The target was a surface-adhesin E family protein from Paraburkholderia dipogonis, possibly a single domain of it. The site lay across several strands bearing aromatic and aliphatic side chains, bordered by polar loops and part of a helix.

The target sequence was: MIKLAITLTLVGATQLAHAAEWELYSRGSDMSVFVATDRIVRNGDYVETWQKFIYDKPQRTGKKPYNYSIDQITVYCNPAGYALRLHSITYYTKGGNSVDSISGDGPWENIVPDSIAEGVVTRVCRQ

The binder was a nanobody (VHH) with the starting sequence: QVQLQESGGGLVQPGGSLRLSCAASGTTLSLYQTGWYRQAPGKERELVASIIFNGSTNYAESVEGRFTISRDNVKNTLYLQMNSLKPEDTAMYYCRDGLGDSWGQGTQVTVSS

Residues were numbered sequentially along each chain rather than by an antibody scheme. All mutations were in the binder, whose three recognition loops are termed CDR1 to CDR3. Structures and outcomes alike came from computation, and none was measured experimentally. Each round began from the current lead, initially the starting design.

## Round 1

The mutations were L to R at position 31 and D to N at position 101. In CDR1, L31 rested against target P107 and made a backbone hydrogen bond to target E109. In CDR3, D101 touched target G28 and I116 and hydrogen-bonded to target S29, close to the like-charged target D30.

Our calculations indicated that the pair disfavored complex formation. No reliable bound arrangement emerged, and any relief of charge repulsion appeared to be outweighed.

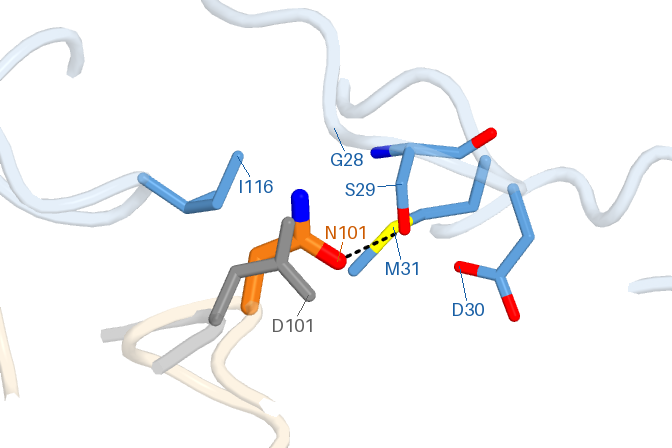
D to N at position 101 (old side chain gray, new orange), with target G28, S29, D30 and I116 (blue). Only one of the repeated predictions is pictured each time, with dashes for its possible hydrogen bonds; the text goes by what most predictions agree on, which may be fewer bonds.

## Round 2

Y to V at position 32 accompanied D to I at position 101, the partner of target S29. Binder Y32 lay among target F53, L86 and I89 and hydrogen-bonded to target S69 and D71.

Predicted recognition was far poorer than in the current lead. The complex could not be modelled confidently, but neither new side chain can hydrogen-bond, a plausible cost at both sites.

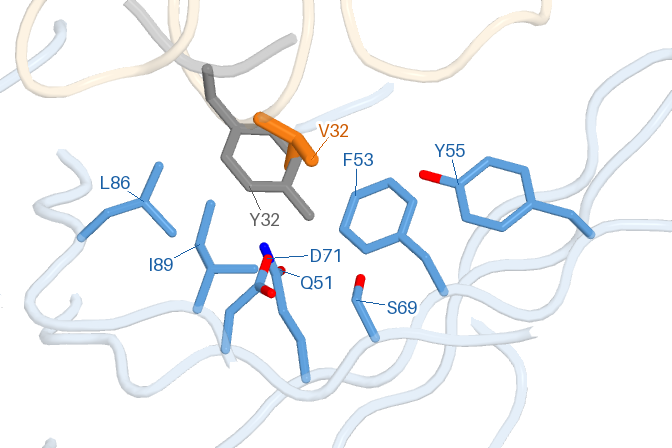
Y to V at position 32, with target F53, S69, D71 and L86.

## Round 3

L to I at position 31, beside target P107, was paired with D to N at position 101, beside target S29.

The computed consequence was weaker binding, with no dependable geometry. Even a conservative partner mutation left N101 in an inferior design, although neither change was tested alone.

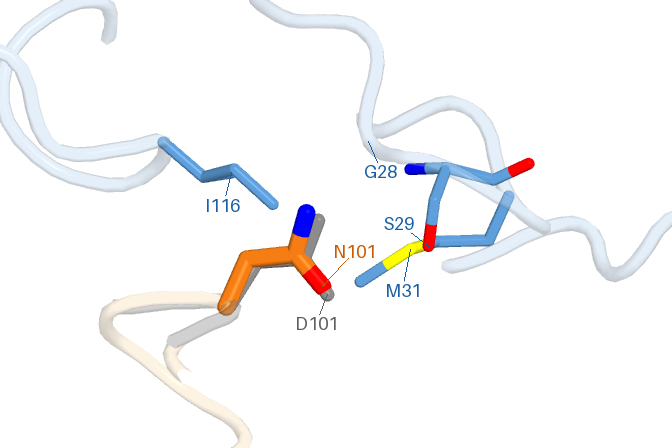
D to N at position 101, with target G28, S29 and I116.

## Round 4

This round combined Y to E at position 32 with L to R at position 99. The tyrosine had bonded to target S69 and D71, and the leucine had touched target A117.

Predicted affinity came out behind that of the current lead. Without a trustworthy structure, repulsion between the glutamate and target D71 remained only a possible cause.

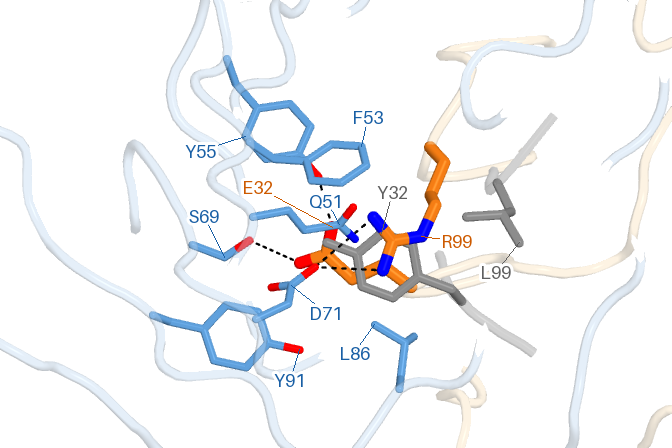
Y to E at position 32 and L to R at position 99, with target F53, D71 and L86.

## Round 5

T to N at position 27 was joined by D to H at position 101. The threonine had contacted target V112, and the aspartate target G28, S29 and I116.

The calculations indicated less favorable complex formation. The binder's placement was uncertain, so contacts offered no explanation.

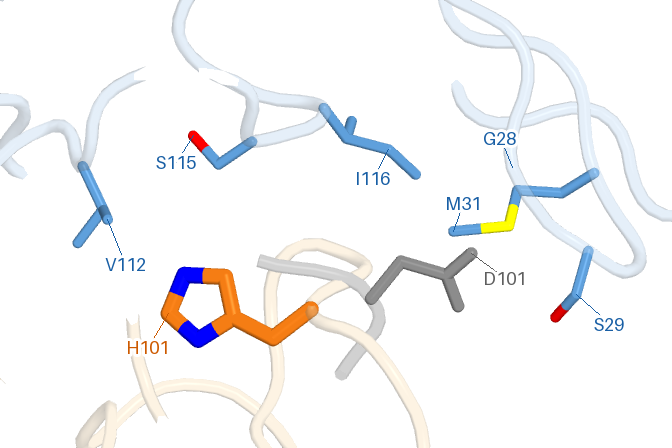
D to H at position 101, overlaid on the earlier design's pose, with target G28, S29 and I116.

## Round 6

T to S at position 27, next to target V112, was combined with D to H at position 101, next to target S29.

Modelled recognition was far poorer than in the current lead, and the pose was unresolved. Only position 27 distinguished this variant from the preceding one, suggesting that serine served less well there than the larger asparagine.

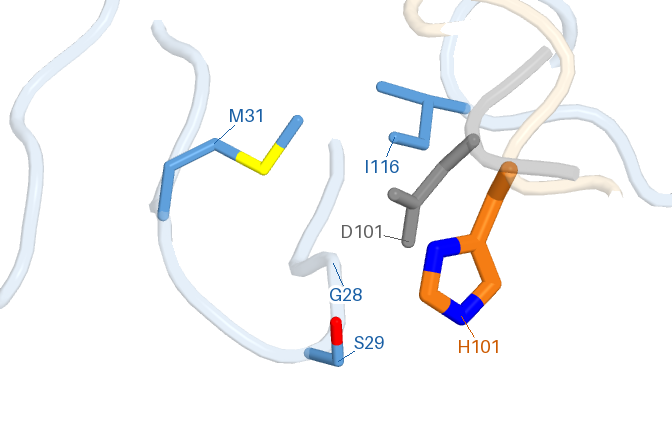
D to H at position 101, with target G28, S29 and M31.

## Round 7

The mutations were G to S at position 100 and D to E at position 101. The glycine had only grazed target S115 and I116, while the aspartate bonded to target S29.

Binding was predicted to worsen. No convincing complex was obtained, though added bulk at adjacent positions may have disturbed the fit of CDR3.

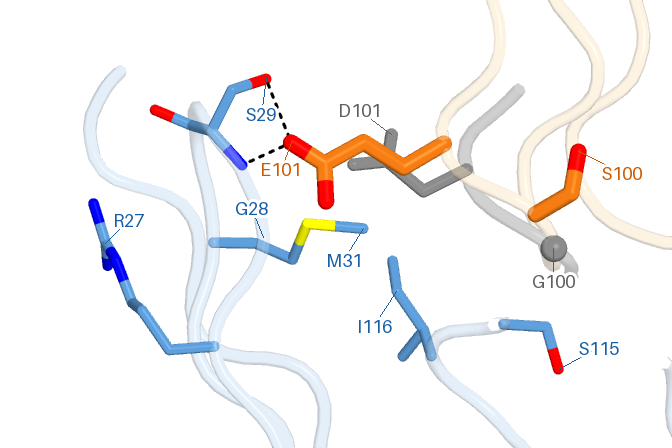
G to S at position 100 and D to E at position 101, with target S29, S115 and I116.

## Round 8

Y to I at position 32 came with F to D at position 53. Binder Y32 had reached target S69 and D71, and binder F53, in CDR2, had covered target H87 to I89 and I102 to G106.

Expected affinity fell far behind that of the current lead. New contacts could not be assigned, but removing two aromatic rings probably sacrificed packing against the strands.

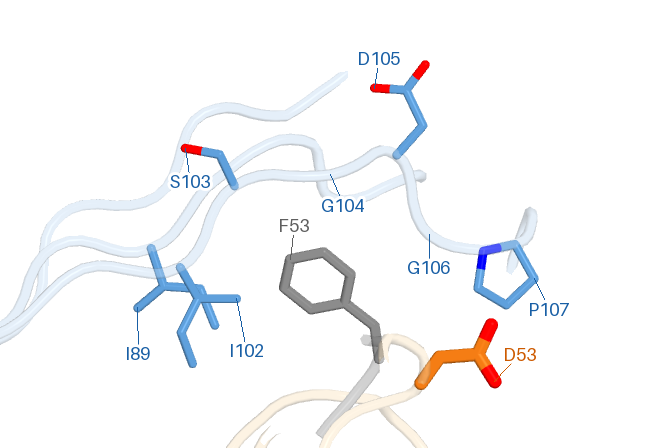
F to D at position 53, with target I89, I102 and D105.

## Round 9

F to Y at position 53, facing target I89 and I102, was paired with R to F at position 96, where arginine had formed a salt bridge with target D30.

According to our calculations, the pair disfavored association. The geometry was uncertain; phenylalanine could not preserve the salt bridge, but the added hydroxyl at position 53 may also have mattered.

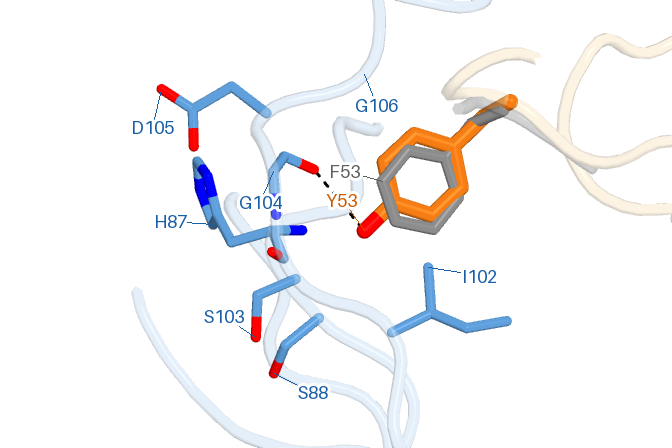
F to Y at position 53, with target H87, I102 and G106.

## Round 10

L to P at position 31 and F to H at position 53 replaced residues that had touched target P107 and the preceding target segment, respectively.

Predicted recognition was much poorer, with no reliable pose. Proline may have distorted CDR1, and histidine offered a smaller, more polar ring.

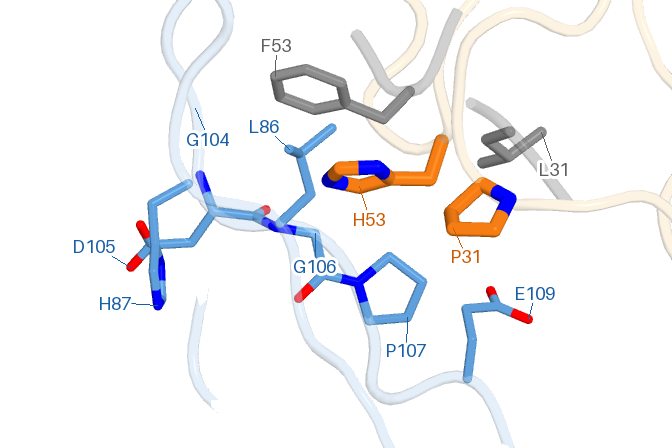
L to P at position 31 and F to H at position 53, with target H87, P107 and E109.

## Round 11

N to E at position 58 accompanied L to W at position 99. The asparagine had touched target T61 and bonded to the backbone of target G62; the leucine had contacted only target A117.

Binding was predicted to improve, and this variant became the current lead. Binder E58 kept both contacts and added a hydrogen bond to target T61. Binder W99 spread across target F53, L84, I116 and A117, with a main-chain hydrogen bond to target I116. The indole probably covered hydrophobic surface beyond leucine's reach, although the two contributions were not separated.

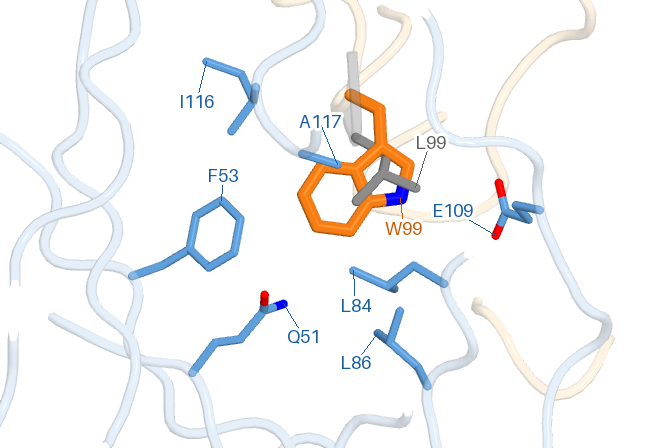
L to W at position 99, with target F53, L84, I116 and A117.

## Round 12

The mutations were Q to R at position 33 and G to E at position 100. The glutamine had packed against and hydrogen-bonded to target Y55, whereas the glycine had no stable partner.

Computed affinity came out behind that of the current lead. Binder R33 bonded to target Y55, Q59 and Y66, and binder E100 to target S115. Binder W99 gained target Q51 but lost both interactions with target I116. The contacts did not clearly explain the decline.

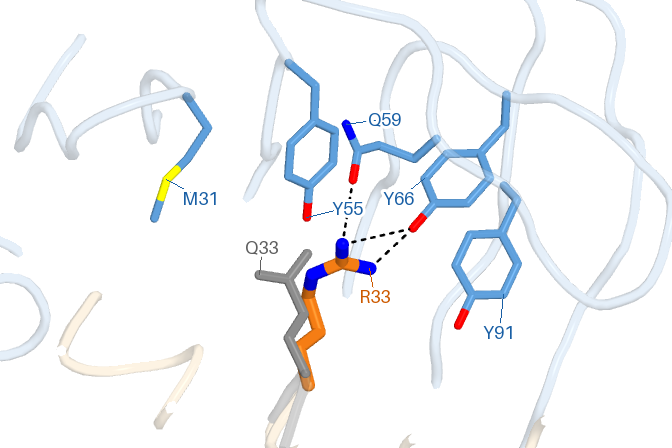
Q to R at position 33, with target Y55, Q59 and Y66.

## Round 13

G to V at position 98 was combined with G to E at position 100. The first glycine had brushed target I116, and the second lacked a persistent contact.

Our calculations indicated that the pair strongly favored complex formation, and both mutations were carried forward. Binder E100 packed against target S115 and I116 and bonded to the backbone of target I116 and A117, as suits a carboxylate near the start of a helix. Binder W99 traded target I116 for contact with target Q51 and a hydrogen bond to target Y25, while binder Q33 lost its bond to target Y55. The valine only skimmed target M31, F53 and Y55. Since E100 had also appeared in round 12, V98 may have helped by restraining CDR3 in a suitable shape.

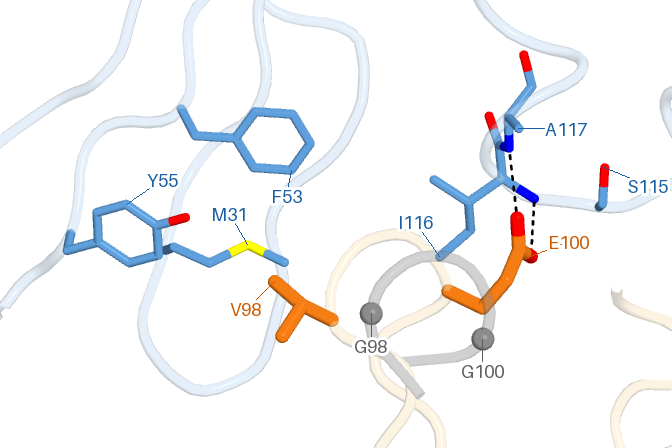
G to V at position 98 and G to E at position 100, with target F53, S115, I116 and A117.

## Round 14

Y to S at position 32 and D to S at position 101 replaced the partner of target S69 and D71 and that of target S29, respectively.

Modelled recognition was far poorer than in the current lead. Binder S101 bonded to target S29 and D30, but binder S32 made no lasting contact. Despite some gains elsewhere in CDR1, binder W99 lost target Y25 and L84, and the salt bridge from binder E44 to target K57 disappeared. The vacated tyrosine site seemed the likeliest cause.

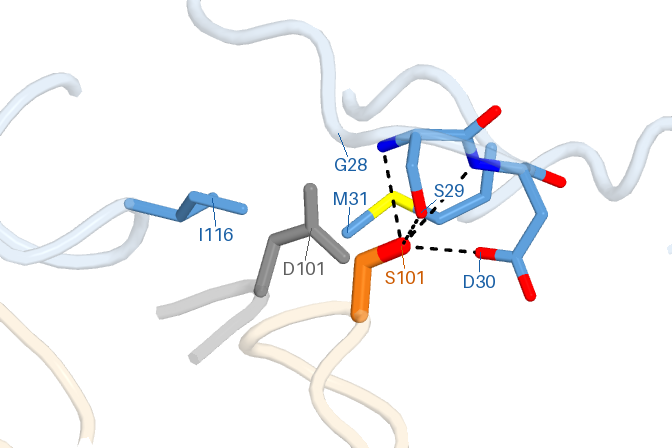
D to S at position 101, with target G28, S29 and D30.

## Round 15

S to R at position 30 came with L to F at position 31. Both original residues had touched target E109, the serine only lightly.

The predicted consequence was much weaker binding. Binder R30 reached target P107, and binder F31 contacted target L84, R85, L86 and E109, while binder W99 lost its bond to target Y25. The new ring may have crowded the tryptophan, which also touched target L84.

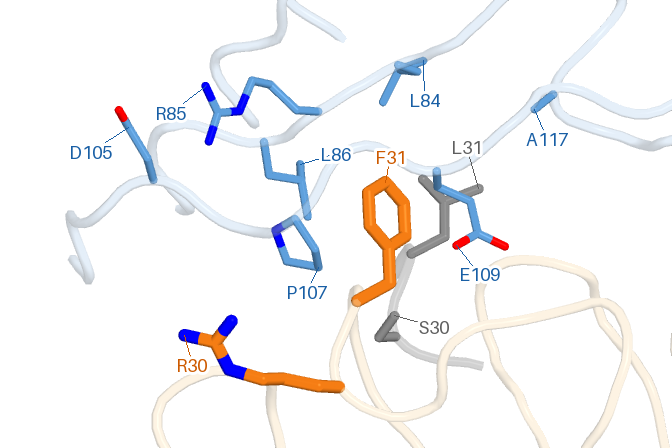
S to R at position 30 and L to F at position 31, with target L84, P107 and E109.

## Round 16

S to T at position 30, marginally touching target E109, was paired with F to T at position 53, where the ring had lain against target L86, I89 and G106.

Predicted affinity came out far behind. Binder T30 remained peripheral, and binder T53 retained only target L86, pointing to lost aromatic packing as the probable cost.

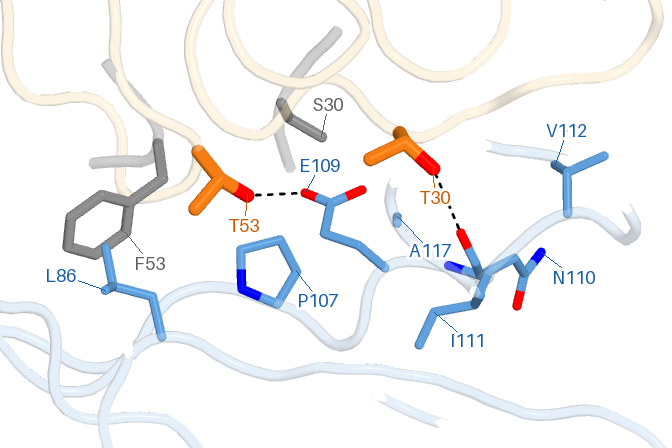
S to T at position 30 and F to T at position 53, with target L86, P107 and E109.

## Round 17

The mutations were W to L at position 99 and E to R at position 100. The tryptophan had engaged target Y25, Q51, F53, L84 and A117, and the glutamate the backbone of the target helix.

The calculations indicated that complex formation was strongly disfavored. Binder L99 touched only target E109 and A117, and binder R100 turned toward target N110 and V112. Arginine's side chain cannot accept hydrogen bonds as glutamate's does, which probably compounded the loss of the indole.

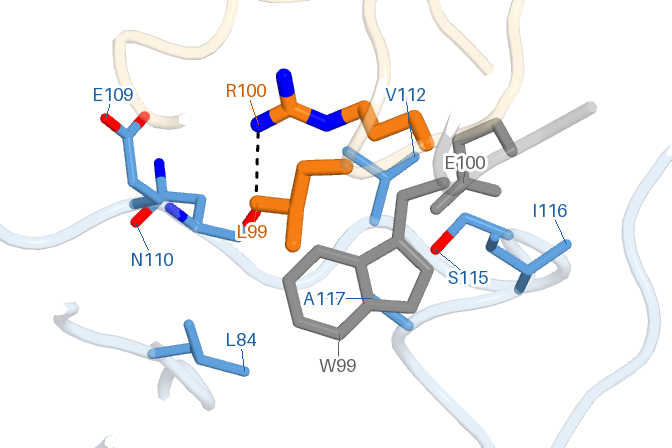
W to L at position 99 and E to R at position 100, with target E109, N110, V112 and A117.

## Round 18

I to V at position 52, against target I102, accompanied D to H at position 101, against target G28 and S29.

Predicted recognition was about equal to that of the current lead, which was retained. Binder V52 touched target I89 and I102, while binder H101 bonded to target S26 and contacted target R27, G28, M31 and I116. Binder N54 gained a bond to target S103. These gains may have offset the lost interactions with target S29 and K57.

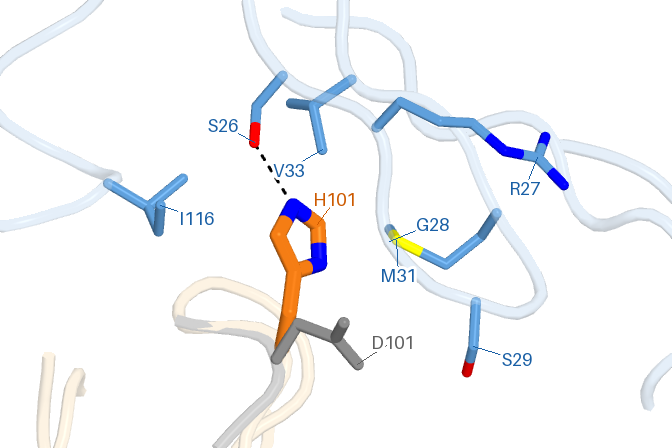
D to H at position 101, with target S26, R27, M31 and I116.

## The resulting design and the target's preferences

The best design arose in round 13 and was predicted to bind far better than the start. It carried N to E at position 58, G to V at position 98, L to W at position 99 and G to E at position 100.

Its sequence was: QVQLQESGGGLVQPGGSLRLSCAASGTTLSLYQTGWYRQAPGKERELVASIIFNGSTEYAESVEGRFTISRDNVKNTLYLQMNSLKPEDTAMYYCRDVWEDSWGQGTQVTVSS

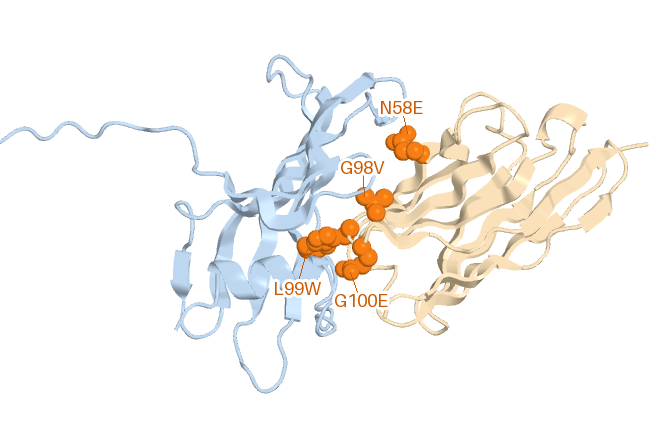
The final complex, with the target pale blue, the binder pale orange and the mutated side chains as orange spheres.

The predictions favored three aromatic binder residues against the target's strands: Y32, whose hydroxyl could reach target S69 and D71; F53, over target L86 and I89; and W99, against target F53 and L84. They also favored binder E100 at the target helix, accompanied by V98, and binder E58 beside target T61. Binder R96 and E44 supplied salt bridges to target D30 and K57. Position 101 appeared more adaptable, since histidine was tolerated alongside V52 in the later background.

Because mutations always came in pairs, individual preferences remained inferences. The predictions argued against shrinking the three aromatic residues, enlarging binder positions 30 and 31 together, or placing arginine at positions 33 or 100, even where new contacts formed.